Q: The target is Bifunctional nuclease family protein, from Elusimicrobiota bacterium; the sequence may be one domain of it. Target sequence: MKEILVKIYSIASSLTESIIFLDEVDGIRILPIWIGPFEAQSIAIKMSGYVSPRPMTHDLLYRVIRDIGARVTKVLISGISENTYFSKIYISYNDNKTIEIDSRPSDAIALSVRSGSPIYISEDVFEHSQVLAKPISDEEIKTFKEKLKNLTPKDIIGDNPPKKEKEGKDEQETDN
The binder is an antibody Fv, with H: marking its heavy chain and L: its light chain, each numbered sequentially from its first residue. Starting design: VH: EVQLQQSGPELVKPGASVKMSCKASGYTFTDYSIHWVKQKPGQGLEWIGYIYPGNGVTKYNEKFKGKATLTSDKSSSTAYMELSSLTSEDSAVYYCARSSSLDYWGQGTLVTVSA VL: DIVMTQSPATLSVTPGDRVSLSCRASQSFFLPVHWYRQKSHESPRLLIKYNRALESGIPSRFSGSGSGSDFTLSINSVEPEDVGVYYCQNKYGGRLTFGSGTKLEIK

Backbone model:
């Protein structure tokens, strides 16, 4: 599966929802993902350069990984199913062993900004998602969020009943 | 080079069914959706639906639910569309195209439903 | 339900003219559009994706612009080979919608 390098373009928040916009580095596509407000704040704080007096939860998570001698090598937004995005955190340890850890995109991205690891999106995630064109102004992002307040992720992806066969991974997306 | 090769023209009777093919080459078939588009003579383009061969997921324009059935075969890199209960309104050129941006198109399959 | 409205329906021009083709989405949102040209007896061909990105092999006289719900395809200096029908398309809720088309003719 083709993996596309992205970076964080912006984070937009309302009273009830937060959206992170992931920008294709060598392309024109932007993927909006709804995330939790706490995780959005955690990402925003790290990007701002603020250093908390005590480690916050994502700081602690990263510190545990480092202090046991492991390294975050990349994060991948690997699938979408029923408007839920799936991601994997890739961790190397003992110099030549790698594990994949299932994660919410928000937590994977929060770890990425702390570790400096690259963020990738699988091509099939772009194909099954509502995608925006570059560039997106802060007003356009705010307007998009306002327009989506009364919509669910299901309304964006469609209303076909989801039916798909597992292929030994939890990355398949059903597009209902 | 990405190519979508469609099956040849079909002349069929009202009430029959027809199944046409779209063979993909030059890329990983399971990485992209295949969309189907109808064009009646002298008219515009109408989206029918898509199939994502990677997981078999389909989505249909409501107008074509019950009319069109989309399938694919990973081993032959071929997408299929079957049209059922044909009427003169189904006489058209049917295109397959890759991805939601429709970046590559097949040459079209002409279906003629004889009156 | 998104409606894509293209104007004008037919445009007759002289070679060398600068032309602009309009596409309006019924949603007032910044959903991107793609642009296609269909020459007589041919399949449609992608010209511009995501409002402005020129597809590989498309001459630089083509450009795209717009945001929100209003989008424009421009041809800086029309050539005889540009005759055809131009369609815009967007995706919403996993569904694709085409505009009605603008037929470009040479006088």
Every structure and binding effect discussed here is computed from structure-based models; none has been measured.

Q: Step 1 takes L:S28F, in the first light-chain loop, CDR-L1. Hypothetically, would this mutation make the binder worse at binding the target or better?

A: Neither better nor worse, by the predictions. In the baseline, L:S28 hydrogen-bonds to the target's K147. L:F28 packs against that same lysine instead, so a polar contact is exchanged for an aromatic one. The modelled pose also shifts: H:Y32 gains a hydrogen bond to the target's K2, while H:D31 loses its packing on M1. A likely reading is that the long lysine side chain accepts either kind of partner. The starting design remains the baseline.

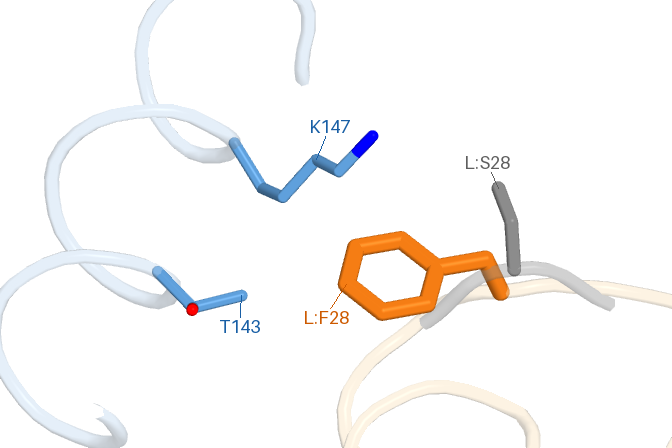
L:S28F near the target's T143 and K147, with the old side chain in gray, the new one in orange and the target's residues in blue. Here and below, any dashes link polar atoms that lie close in one sampled model; the description keeps to bonds found in a majority of the models.

Q: Step 2 combines three mutations, H:S100G/L:S28A/L:G93Y, in CDR-H3, CDR-L1 and CDR-L3. Is the set harmful or helpful?

A: Harmful, apparently, and the predicted loss is large. In the baseline, the backbone of H:S100 hydrogen-bonds to the target's E127, L:S28 hydrogen-bonds to K147, and L:G93 only grazes Q130 and the stretch from I156 to G158. The model of the variant gives no dependable placement for any of the three new residues, so there are no new contacts to interpret. Alanine cannot replace serine's side-chain hydrogen bond, and tyrosine brings much more bulk than glycine, but either could be a minor factor. Nothing here separates the three mutations. The baseline is unchanged.

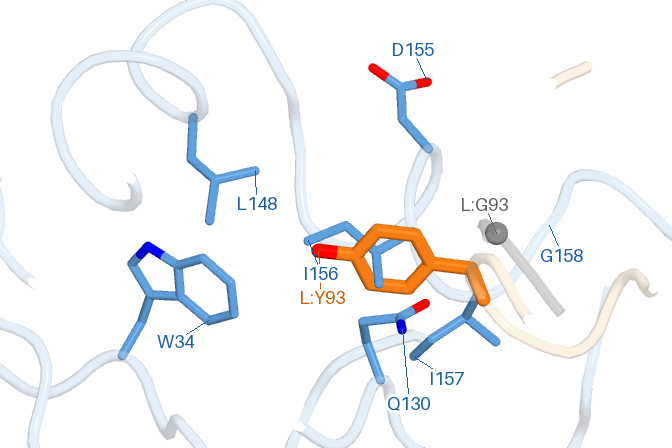
L:G93Y, shown with target residues including Q130, I156, I157 and G158.

Q: Step 3 tries L:G94Q, in CDR-L3. Describe its predicted binding consequence.

A: None. L:G94 has no steady contact with the target in the baseline. L:Q94 does gain one, a hydrogen bond from its side chain to the backbone of the target's H128. Elsewhere, L:F30 picks up packing on L148 and L151, and L:R52 trades a hydrogen bond to the backbone of K134 for a salt bridge with E140. These look like gains on paper, yet the prediction does not improve, and the contacts don't explain why. The baseline stays as it is.

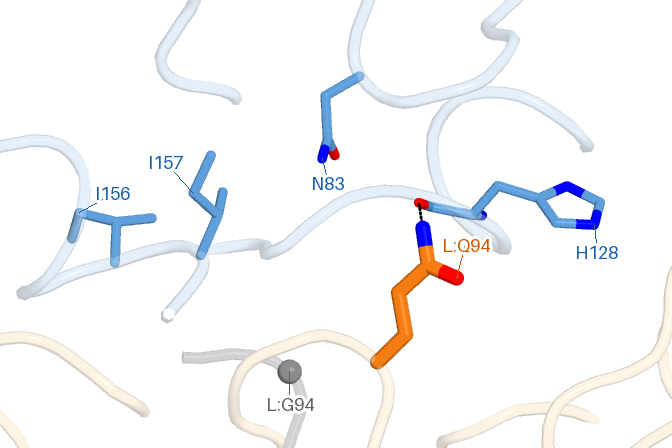
L:G94Q beside the target's H128, I156 and I157, with N83 also drawn.

Q: Step 4 is H:S33G, in CDR-H1. Is this variant a poorer binder of the target than the baseline?

A: No, it is predicted to be an equivalent binder. H:S33 hydrogen-bonds to the target's E127, and glycine, having no side chain to do so, leaves only a glancing contact. But neighbouring residues turn to the same glutamate in the model: H:H35 gains a hydrogen bond to E127 and H:Y52 packs on it. That probably compensates for the missing serine, even though H:D31 loses its packing on M1. The mutation is not carried forward.

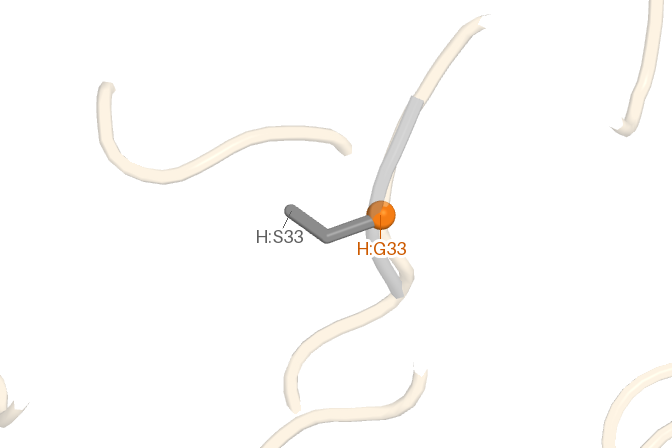
H:S33G, with no target residue close enough to be drawn.

Q: Step 5 is L:Y50Q, in CDR-L2. Rate the mutation: helps, hurts, or neutral?

A: Neutral, as modelled. L:Y50 packs on the target's I28, R29 and V131. L:Q50 keeps the first two and gives up V131. The pose shifts, and nearby light-chain residues take up new contacts: L:P32 packs on A133, L:N51 packs on I28, and L:F30 forms a backbone-to-backbone hydrogen bond with A133. Against that, H:Y32 loses E123 and L:R52 loses the backbone of K134. Glutamine is long enough to cover much of what tyrosine covers here, which may be why little changes. The baseline stands.

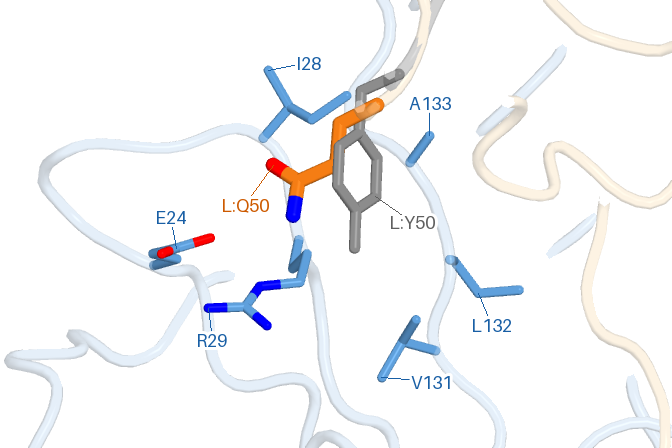
L:Y50Q near the target's I28, R29, V131 and A133.

Q: Step 6 is H:S99G, in CDR-H3. For binding to the target, is the variant an upgrade or a downgrade?

A: Neither; the predictions make it a sideways move. H:S99 barely reaches the target's E127, and H:G99 does no more. The one recorded loss is at a distance, where H:Y32 no longer packs on E123. Since the serine side chain contributes so little contact, removing it plausibly costs little. The baseline is still the starting design.

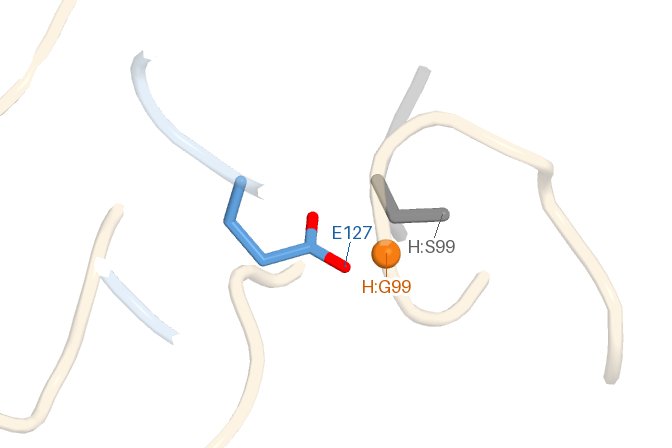
H:S99G beside the target's E127.

Q: Step 7 returns to CDR-L1 with L:F29M. Hypothetically, does it make the binder worse at binding the target or better?

A: Worse, according to the predictions. L:F29 packs on the target's K147, whereas L:M29 merely brushes it. The pose shifts, and two contacts appear elsewhere, H:Y50 on H128 and L:R52 on P135, but they don't rescue the prediction. Methionine is also nonpolar and fairly large, so the aromatic ring itself may be what matters beside this lysine. The mutation is dropped.

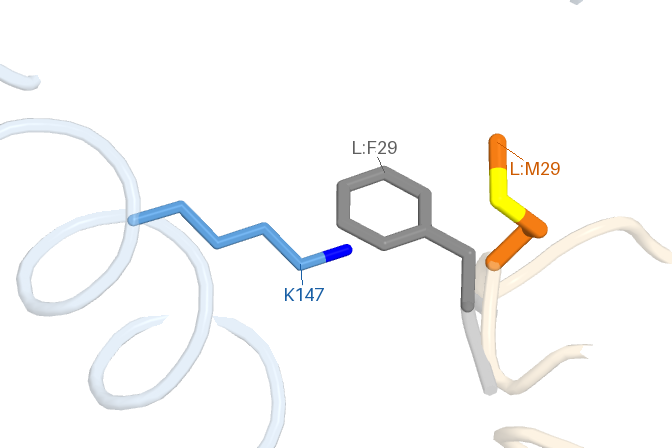
L:F29M beside the target's K147.

Q: Step 8 stays at that position with L:F29T. Is it harmful or helpful?

A: Harmful, apparently, with a far worse prediction than the baseline's. The packing of L:F29 on the target's K147 has no successor, because the model cannot place L:T29 against the target with any confidence. Threonine is smaller than phenylalanine, more polar and not aromatic, so it is poorly equipped to replace that contact. L:F29 is kept.

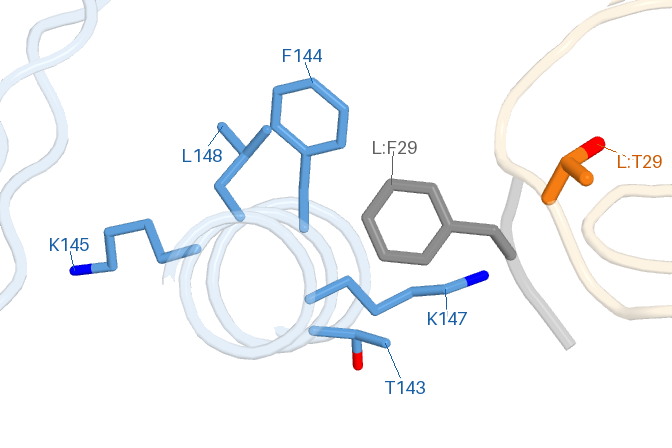
L:F29T near the target's T143, F144, K147 and L148.

Q: Step 9 goes back to CDR-L3 with L:G94Y. Describe the variant's predicted binding consequence.

A: Improvement. L:G94 has no steady contact, while L:Y94 packs on the target's H128 and D159. The pose shifts, and the heavy chain regroups around K2: H:D31 packs on it and hydrogen-bonds to its backbone, and H:Y32 hydrogen-bonds to it. In exchange, H:D31 leaves M1, H:Y32 leaves E123 and H:Y52 leaves H128. L:Q94 also reached H128 without a predicted gain, so the broad aromatic packing of tyrosine is a plausible difference. L:G94Y joins the baseline.

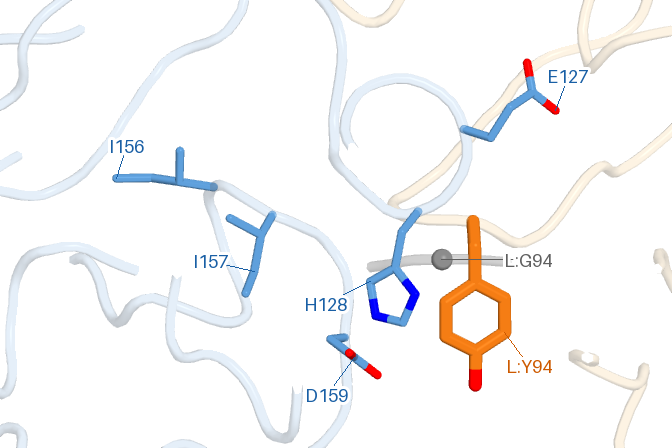
L:G94Y among the target's H128, D159, I156 and I157.

Q: Step 10 adds three mutations to the new baseline, H:S33R/H:H35K/L:F30T, two in CDR-H1 and one in CDR-L1. Is this variant a poorer binder than the baseline?

A: Yes, a poorer binder by prediction. H:S33 and H:H35 both hydrogen-bond to the target's E127 in the baseline. H:R33 forms a salt bridge with D124 instead, and H:K35 forms one with E127. L:F30 loses its packing on E140 and T143, and L:T30 is left with a backbone hydrogen bond to Q130. The pose shifts, and H:N55 gives up its hydrogen bond to D124. Two new salt bridges evidently don't guarantee a better prediction. The lost aromatic packing may contribute, but the mutations aren't tested apart. The baseline is retained.

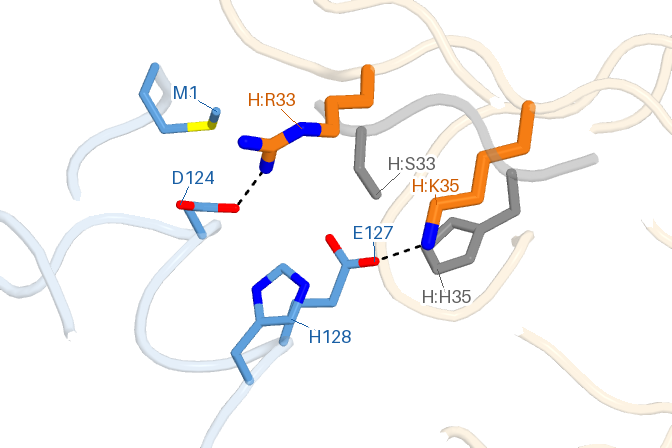
H:S33R and H:H35K near the target's M1, D124, E127 and H128.

Q: Step 11 is L:F29S/L:Y94G/L:R95K, spanning CDR-L1 and CDR-L3; its middle mutation restores the original glycine. Rate the set: helps, hurts, or neutral?

A: Hurts, and by a wide margin in the predictions. L:Y94 gives up its packing on the target's H128 and D159, and L:G94 only skims G158. L:F29 touches L132 and F144 lightly in this baseline; L:S29 just brushes K147. L:R95, already a marginal contact, becomes a lysine with no steady contact. The pose shifts, and H:S33 and H:H35 lose contacts with E127. Losing two aromatic side chains at once is a reasonable suspect, though the shares can't be divided. The baseline is unchanged.

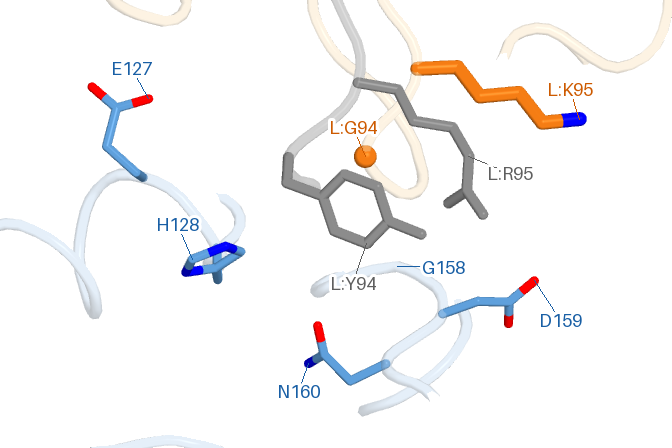
L:Y94G and L:R95K near the target's H128, G158, D159 and N160.

Q: Step 12 is H:D31E/H:S99R/L:F30Y, in CDR-H1, CDR-H3 and CDR-L1. Is the variant an upgrade or a downgrade for binding to the target?

A: An upgrade, as predicted. H:E31 still packs on the target's K2 but loses the hydrogen bond to its backbone, which H:Y52 now makes. H:R99 replaces a serine that barely touched E127 and forms a salt bridge with E123, although it also sits near the like-charged R29. L:Y30 keeps the packing of L:F30 on E140 and T143. The opposite charges of H:R99 and E123 offer the clearest new attraction, but no single mutation can claim the gain. All three enter the baseline.

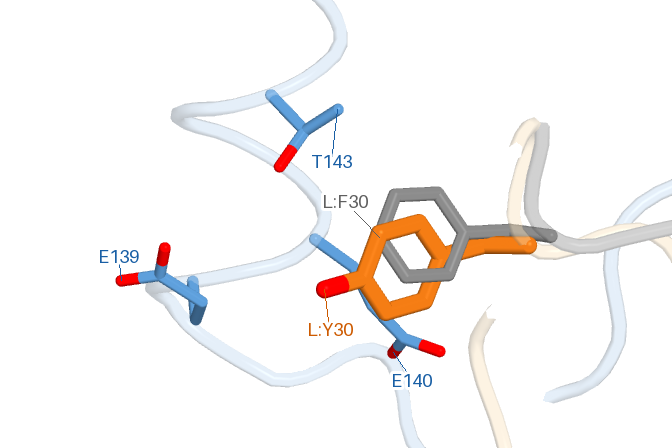
L:F30Y beside the target's E139, E140 and T143.

Q: Step 13 is L:P32I, in CDR-L1. Hypothetically, would it make the binder worse at binding the target or better?

A: Better, the predictions say. L:P32 packs on the target's L132 and A133; L:I32 keeps both and adds V131. The pose shifts, with L:L31 losing Q130 and L:Y50 losing A133. Isoleucine is a larger nonpolar side chain, which suits a nonpolar patch like this one and probably outweighs those losses. L:P32I is carried forward.

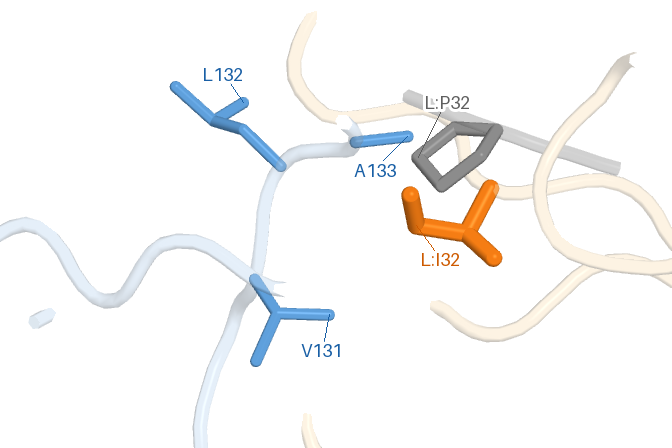
L:P32I against the target's V131, L132 and A133.

Q: Step 14 is L:N51V, in CDR-L2. Is it harmful or helpful?

A: Neither, apparently; the variant is predicted to bind about as well as the baseline. L:N51 barely touches the target's A133, and L:V51 has no steady contact at all, while L:Y50 regains packing on A133. A side chain with so little contact probably has little to lose. L:N51 stays.

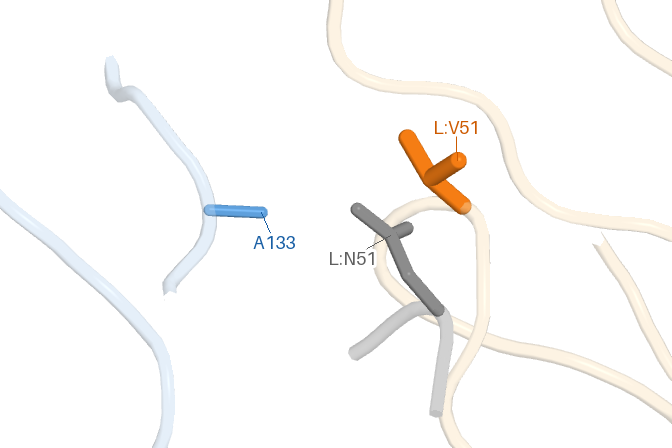
L:N51V near the target's A133.

Q: Which design stands at the end, and how does it compare with the start?

A: The baseline from step 13 is the overall best, and it is predicted to bind far better than the starting design. It carries H:D31E, H:S99R, L:F30Y, L:P32I and L:G94Y. Final design: VH: EVQLQQSGPELVKPGASVKMSCKASGYTFTEYSIHWVKQKPGQGLEWIGYIYPGNGVTKYNEKFKGKATLTSDKSSSTAYMELSSLTSEDSAVYYCARRSSLDYWGQGTLVTVSA VL: DIVMTQSPATLSVTPGDRVSLSCRASQSFYLIVHWYRQKSHESPRLLIKYNRALESGIPSRFSGSGSGSDFTLSINSVEPEDVGVYYCQNKYGYRLTFGSGTKLEIK

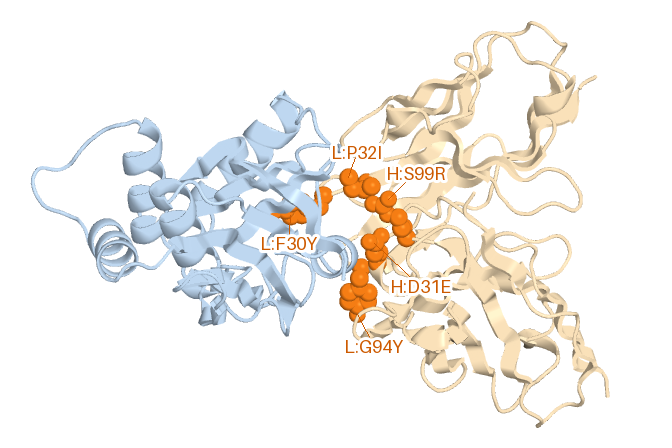
The whole final complex, with the target in pale blue, the binder in pale orange and the side chains that differ from the start as orange spheres.

Q: What does this target want from a binder, then?

A: The predictions favor a light chain that offers aromatic and nonpolar side chains. L:29 should stay phenylalanine, which packs on T143, F144 and K147 in the final model: methionine is predicted worse and threonine far worse. L:94 favors tyrosine against H128, since glutamine adds nothing there. L:32 favors isoleucine over proline against V131, L132 and A133. At L:30 an aromatic residue looks sensible, but both tests came in combinations.

The heavy chain faces a more charged and polar surface. In the final model H:S33, H:H35 and H:S100 all hydrogen-bond to E127, H:N55 to D124, and H:R99 pairs with E123. H:S33G alone is neutral, so that network seems to tolerate some loss. H:R99 is promising but was never tested alone.

L:K91 deserves protection too, as it hydrogen-bonds to the target's backbone in both the starting and final models, though no step tests it. L:28, L:50 and L:51 accept the single changes tried, so they look like poor places to seek large gains. What to avoid is trimming L:F29, or trusting a new salt bridge or hydrogen bond to improve the prediction by itself.